The target is a histidine phosphatase family protein from Bacillota: MNIYLTRHSQTEWNLVRRIQGFLDSPLTEKGIEDAKKLRDRLKDVDIDVAYTSTQGRAVKTAEIVMEGKRGKLIESEELRELGVGTWQGMYYEDIIKNHPEQFELYTTKPHVYKPDNGGETYPEFEKRVRGFIDYIKKQPYENILIVTHGLTYMMLLNLFEEKPLKNLTDRKVPLGTALAKIKYEDGKFEILYEGDDKHLF

The starting binder is a nanobody, numbered sequentially rather than by an antibody scheme: QVQLQESGGGLVQAGGSLRLSCAASGSEYISFSNGWYRQAPGKLRELVAAIRASGKTEYADSVKGRFTISRDNAKNTVYLQMNSLKAEDTAVYYCNAIYFYDGRLDDYWGQGTQVTVSS

In silico complex, binder last:
Amino acid sequence: MNIYLTRHSQTEWNLVRRIQGFLDSPLTEKGIEDAKKLRDRLKDVDIDVAYTSTQGRAVKTAEIVMEGKRGKLIESEELRELGVGTWQGMYYEDIIKNHPEQFELYTTKPHVYKPDNGGETYPEFEKRVRGFIDYIKKQPYENILIVTHGLTYMMLLNLFEEKPLKNLTDRKVPLGTALAKIKYEDGKFEILYEGDDKHLF
Amino acid sequence: QVQLQESGGGLVQAGGSLRLSCAASGSEYISFSNGWYRQAPGKLRELVAAIRASGKTEYADSVKGRFTISRDNAKNTVYLQMNSLKAEDTAVYYCNAIYFYDGRLDDYWGQGTQVTVSS
Repeated sequence: MNIYLTRHSQTEWNLVRRIQGFLDSPLTEKGIEDAKKLRDRLKDVDIDVAYTSTQGRAVKTAEIVMEGKRGKLIESEELRELGVGTWQGMYYEDIIKNHPEQFELYTTKPHVYKPDNGGETYPEFEKRVRGFIDYIKKQPYENILIVTHGLTYMMLLNLFEEKPLKNLTDRKVPLGTALAKIKYEDGKFEILYEGDDKHLF
Repeated sequence: QVQLQESGGGLVQAGGSLRLSCAASGSEYISFSNGWYRQAPGKLRELVAAIRASGKTEYADSVKGRFTISRDNAKNTVYLQMNSLKAEDTAVYYCNAIYFYDGRLDDYWGQGTQVTVSS
């Protein structure tokens, strides 16, 4: 099984630095163009299925990438971005100003972070993403596309490497449409490459 | 790339004042915190003063009441006002910034500016 993993392309809230979590905003014009560049990069790959989060930014990115392909789109709540409760819709500047200690834990210490915003813990987030991995391992597909979010992308790769939660933030958040390729064979995941953004430049 | 440039160091008599400036350039980053550190010969680098995005400040006990940290967000510049300077304040002063960009907090450091307090 080959897994093509990406983050949704640029949204309006990415551009103005608002945290989205379980909320959503439209792709920008640049976001649409970048999704088309990923589509063109993957033009010769027969994608059997595209899995997306239920959030419109991921669905729209996947729809663009899958244009002209026969594979189906399947939405999964397990692929949603980390829920951040009352922070959703806030500007990062205001979160940092008003919640600096929580924000530092959120960004640097996922194994310690205890949200006071009504959002998810990283262990809860890990559990649902692992549930998604366990599901796809049983599927008969040869080539899978996964369109998800920054932290979900990092969590998937951390879990494919069997690394503990404290290592999640050793990775950088990828650019929108940056590509990872993972091989699943004989019960083992192998990351062939990650964060590959050559189609954007 | 973020670059931090200190200025305002130099030679001053004990009891005098200096104002250090730290200008950040190339920044599309969100400021999380800013600080001033100092290092005297043969000593470890120590925190002098810090200011958070909220405006909350922190000072080393040795400088409380004499030093004031402030930030001008429009100029992307952090200041350290140093009053009633003592010989023991002689050190290289470094500015520090912690910025948020695209899901990550990172530390940035200036090159340092010498402060020398003579008796």

The site centers on a helical stretch of the target from Tyr92 to Thr108, covered by the binder's Ile30 and Phe32 in CDR1 and Phe100 and Leu105 in CDR3. Target Arg7 and Arg17 supply polar contacts. All structures and binding effects described here come from computational prediction, not measurement.

The first mutant, with tyrosine in place of Asp102 in CDR3, is predicted to bind far worse. The aspartate forms a salt bridge with target Arg7, whereas the mutant cannot be placed reliably on the target. The ring may be too bulky here.

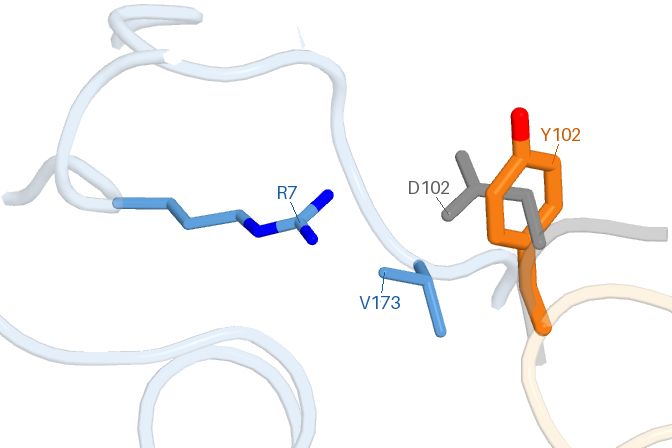
Tyrosine in place of Asp102, overlaid on the earlier pose near target Arg7 and Val173, with the old side chain gray, the new one orange and target residues blue. The close-ups each come from a single predicted structure, whose polar contacts are dashed; the text follows the consensus of the predictions, so the two can differ.

Combining glutamate in place of Ser54 in CDR2 with tryptophan in place of Asp102 is strongly disfavored by the calculation. Ser54 only grazes target Lys97, and no dependable binding mode emerges for the mutant. Another large ring at 102 is a plausible cause, though the glutamate may contribute.

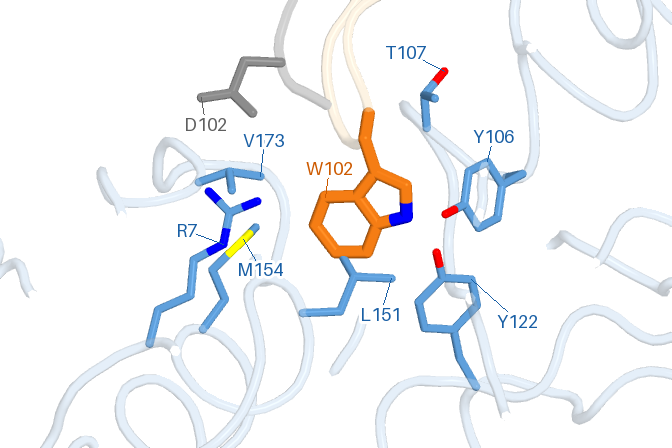
Tryptophan in place of Asp102, overlaid on the earlier pose near target Arg7, Tyr106, Leu151 and Val173.

A mutant with asparagine in place of Phe32, lysine in place of Arg52 and leucine in place of Phe100 is predicted to bind worse. Its placement is uncertain. Both phenylalanines normally rest against target Ile96 and Phe103, so lost hydrophobic packing probably matters more than Arg52's faint contact with target Glu101.

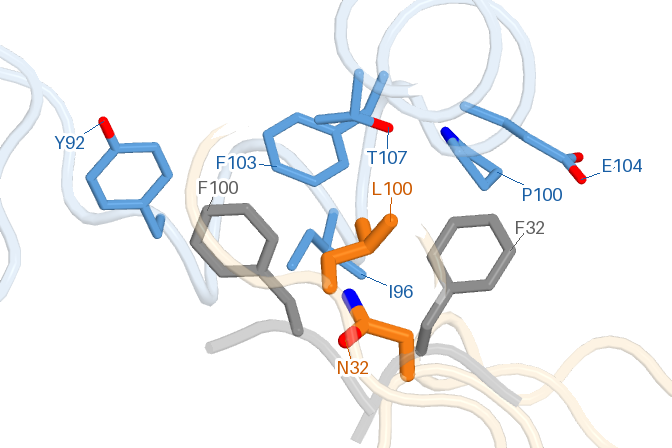
Leucine in place of Phe100 and asparagine in place of Phe32, overlaid on the earlier pose near target Ile96 and Phe103.

Valine in place of Ser31, together with asparagine in place of Asp102, is predicted to strengthen binding. Position 31 in CDR1 skims target Ile96 before and after, while Asn102 gives up the Arg7 salt bridge without finding a consistent partner. The contacts do not explain the gain, but the bridge appears dispensable. This mutant becomes the best design so far.

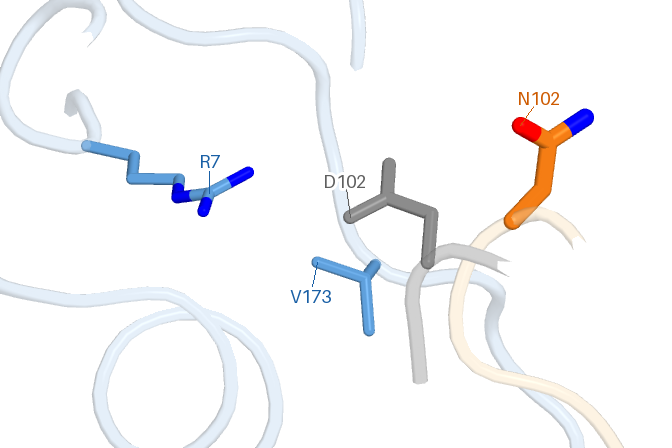
Asparagine in place of Asp102, with target Arg7 and Val173.

Lysine in place of Arg52 alone is predicted to stabilize the complex and is carried forward. This CDR2 arginine brushes target Pro100 and Glu101, and the lysine brushes only Glu101. Both put a positive charge near the glutamate, leaving the reason for the preference unclear.

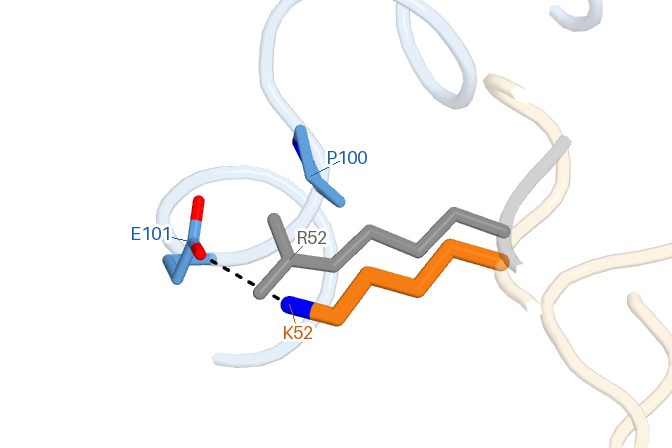
Lysine in place of Arg52, with target Pro100 and Glu101.

Isoleucine in place of Phe100 is predicted to weaken binding greatly. The phenylalanine lies against target Tyr92, Ile96, Phe103 and Thr107, and without it the binder's position is poorly defined. A smaller, branched side chain probably cannot reproduce the ring's fit against this partly aromatic surface.

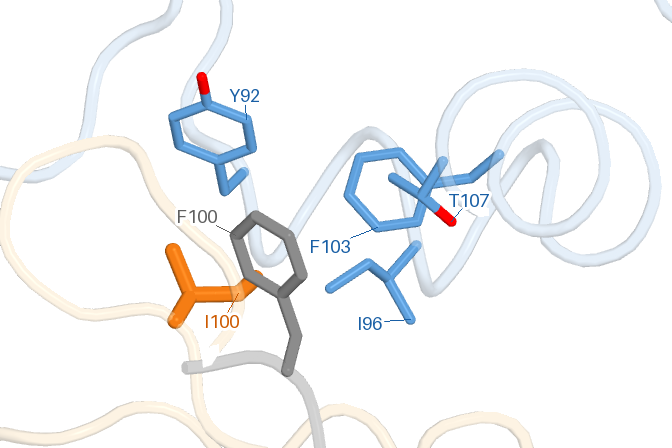
Isoleucine in place of Phe100, with target Tyr92, Ile96, Phe103 and Thr107.

Phenylalanine in place of Leu105 is predicted to destabilize the complex severely. The leucine nestles among target Phe103, Glu104, Thr107 and Thr108, but the mutant yields no trustworthy arrangement. Since both residues are hydrophobic, size or shape is the likelier problem.

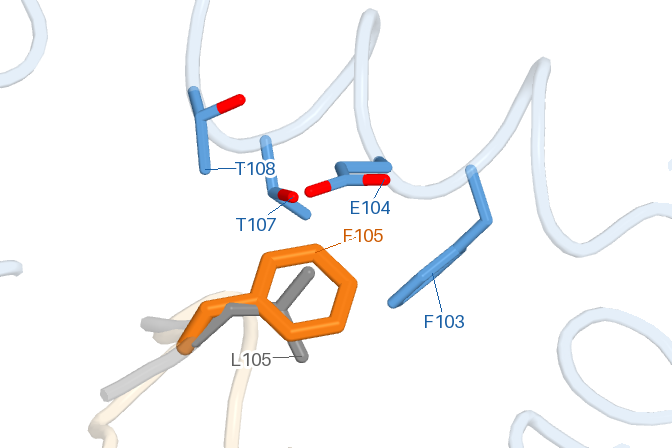
Phenylalanine in place of Leu105, overlaid on the earlier pose near target Phe103, Glu104, Thr107 and Thr108.

The mutant with methionine in place of Ile30 and tryptophan in place of both Phe100 and Arg104 is predicted to bind much worse. Beforehand, Ile30 meets target Arg17, Glu93 and Ile96, Phe100 covers its aromatic patch, and Arg104 in CDR3 leans on target Lys172. No reliable complex remains. Added bulk could be responsible, but no single mutation can be blamed.

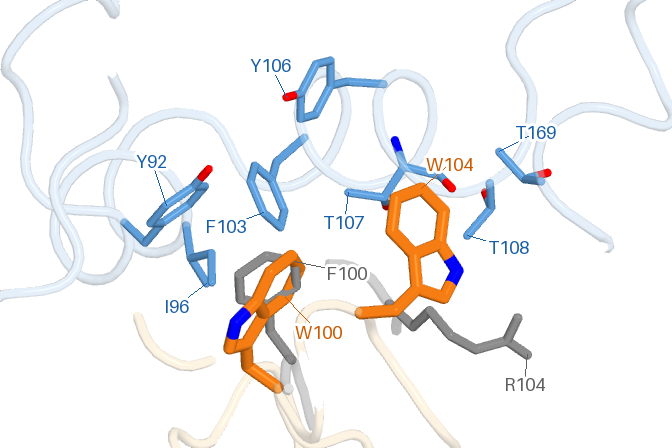
Tryptophan in place of Arg104 and Phe100, overlaid on the earlier pose near target Tyr92, Phe103, Thr107 and Thr169.

Glycine in place of Glu28 in CDR1 is predicted to leave binding about unchanged and is not kept. A backbone hydrogen bond to target Arg17 fades to a marginal contact, suggesting that neither this bond nor the acidic side chain contributes much.

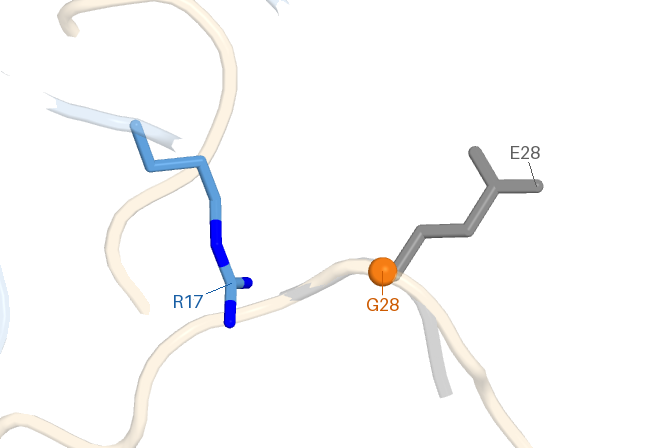
Glycine in place of Glu28, with target Arg17.

Aspartate in place of Glu28, leucine in place of Tyr29 and tyrosine in place of Phe100 are together strongly disfavored by the calculation. Asp28 keeps the backbone bond to target Arg17, while position 29 loses its light touch on that residue. Tyr100 retains the phenylalanine's partners, but binder Leu105 loses contact with target Thr107. Burying a hydroxyl at 100 may be costly, although its effect is not isolated.

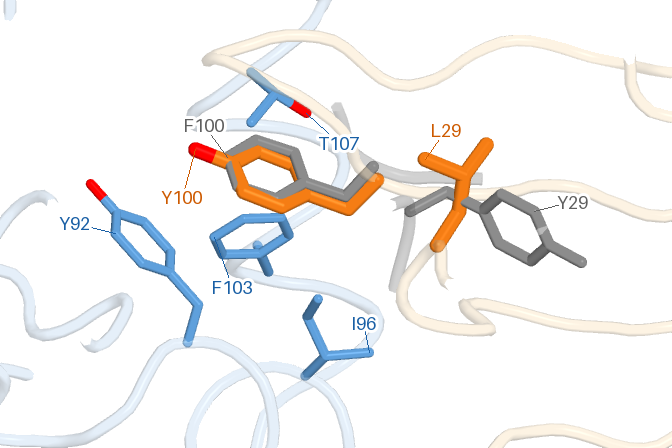
Tyrosine in place of Phe100 and leucine in place of Tyr29, with target Tyr92, Ile96, Phe103 and Thr107.

Arginine in place of Phe32 is predicted to weaken binding sharply. The ring sits against target Ile96, Pro100, Phe103 and Glu104, and the mutant has no well-defined binding mode. Despite the nearby glutamate, this largely nonpolar patch seems ill suited to a flexible, charged residue.

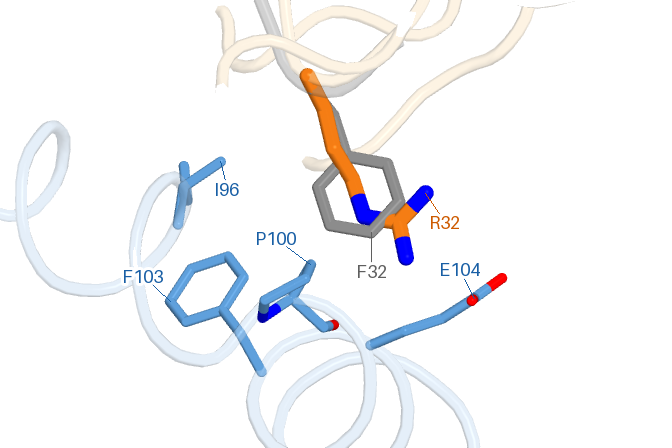
Arginine in place of Phe32, overlaid on the earlier pose near target Ile96, Pro100, Phe103 and Glu104.

With aspartate in place of Ile30 and tyrosine in place of Leu105, the nanobody is predicted to bind far worse. Its new contacts cannot be assigned with confidence. Aspartate would bring a negative charge to where isoleucine meets target Glu93 and Ile96, while tyrosine may crowd the leucine's space by target Thr107 and Thr108.

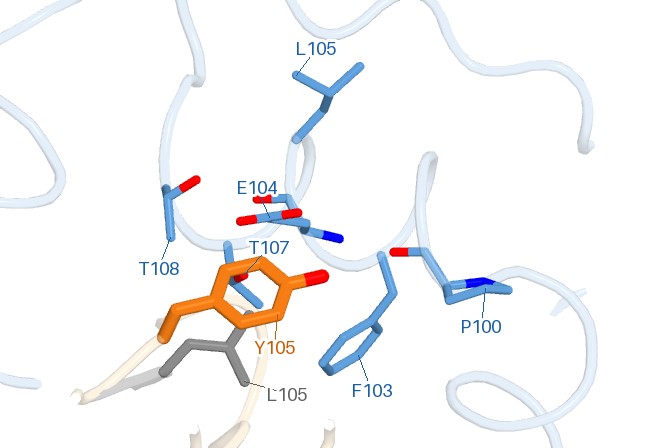
Tyrosine in place of binder Leu105, overlaid on the earlier pose near target Phe103, Glu104, Thr107 and Thr108.

Pairing valine in place of Phe32 with alanine in place of Ser54 is predicted to destabilize the complex greatly. The mutant finds no convincing placement. Because Ser54 scarcely reaches target Lys97, the likelier cause is that valine cannot span the ring's patch from target Ile96 to Glu104.

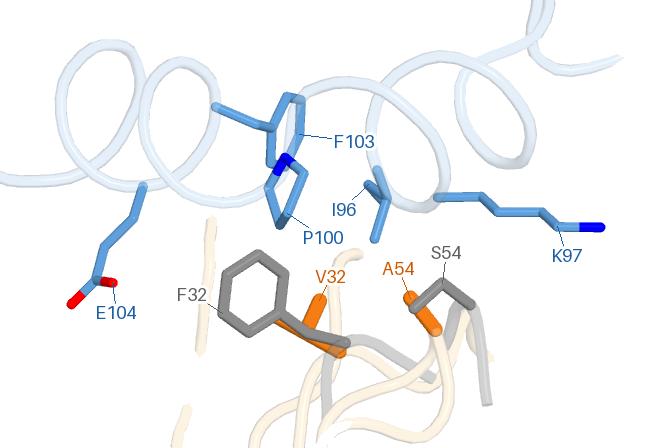
Valine in place of Phe32 and alanine in place of Ser54, with target Ile96, Lys97, Pro100 and Phe103.

A mutant with aspartate in place of Glu28, arginine in place of Ile98 and leucine in place of Gly103 is predicted to bind far better, and becomes the best design so far. Asp28 preserves the backbone bond to target Arg17. In CDR3, where Ile98 has no regular partner, Arg98 lies against target Glu104 and forms a salt bridge with it. Gly103 only skirts target Thr107 and Val173, whereas Leu103 packs against target Gly150, Leu151 and Val173.

Neighboring contacts shift too. Binder Asn102 now hydrogen bonds to target Arg7 and touches Val173, binder Arg104 trades target Lys172 for a hydrogen bond to the Thr169 backbone, and binder Leu105 loses target Phe103. The new charge pair and hydrophobic packing plausibly explain the gain, but their shares are unknown.

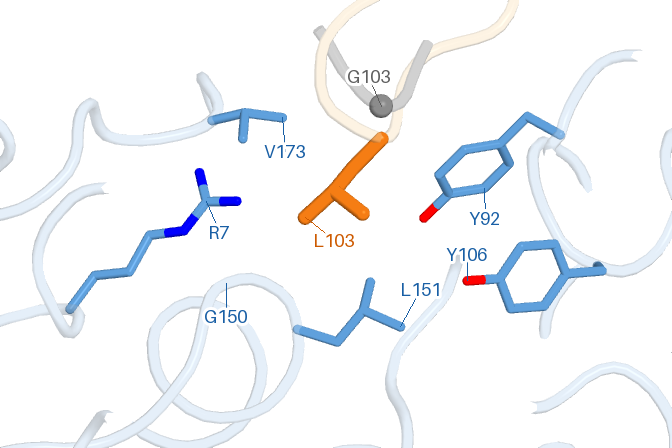
Leucine in place of Gly103, with target Gly150, Leu151 and Val173.

Tyrosine in place of Phe32 is predicted to bind about equally well and is not adopted. The ring still covers target Ile96, Pro100 and Phe103, exchanging contact with Glu104 for a hydrogen bond to the Pro100 backbone. Retaining the aromatic ring appears to be what matters.

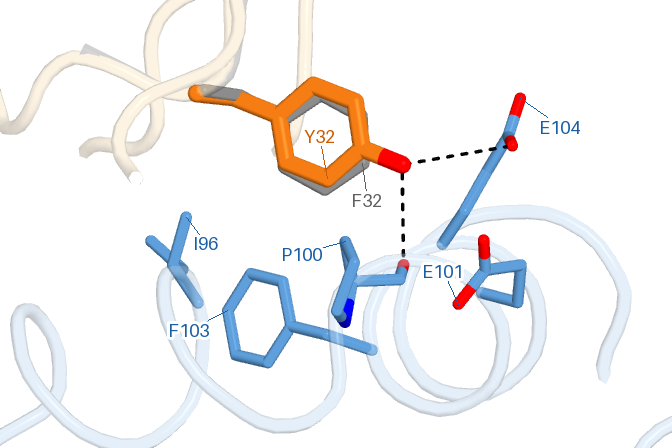
Tyrosine in place of Phe32, with target Ile96, Pro100, Phe103 and Glu104.

The best design overall, predicted to bind far better than the start, carries Asp28, Val31, Lys52, Arg98, Asn102 and Leu103: QVQLQESGGGLVQAGGSLRLSCAASGSDYIVFSNGWYRQAPGKLRELVAAIKASGKTEYADSVKGRFTISRDNAKNTVYLQMNSLKAEDTAVYYCNARYFYNLRLDDYWGQGTQVTVSS

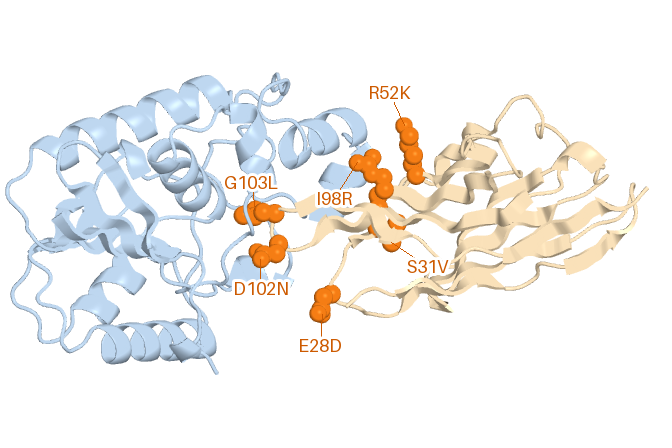
The final complex, with the target pale blue, the binder pale orange and side chains that differ from the start as orange spheres.

Against this target, the predictions favor a closely fitted hydrophobic core on the helical surface: phenylalanine at binder position 100, phenylalanine or tyrosine at 32, and leucine at 105. Ile30 completes that core, although it is only mutated alongside other residues. Around it, the confidently modelled final interface pairs binder Lys52 and Arg98 with target Glu101 and Glu104 in salt bridges, sets a neutral Asn102 against target Arg7, and extends Leu103 to target Leu151 and Val173. Of these additions, only Lys52 is favored in isolation; the others are assessed only in combinations. Binder position 28 appears tolerant.

The predictions disfavor arginine at binder position 32, isoleucine at 100, and aromatic rings at 102 or 105. Combined mutants also caution against small residues at 32, a negative charge at 30, and leucine, tyrosine or tryptophan at 100.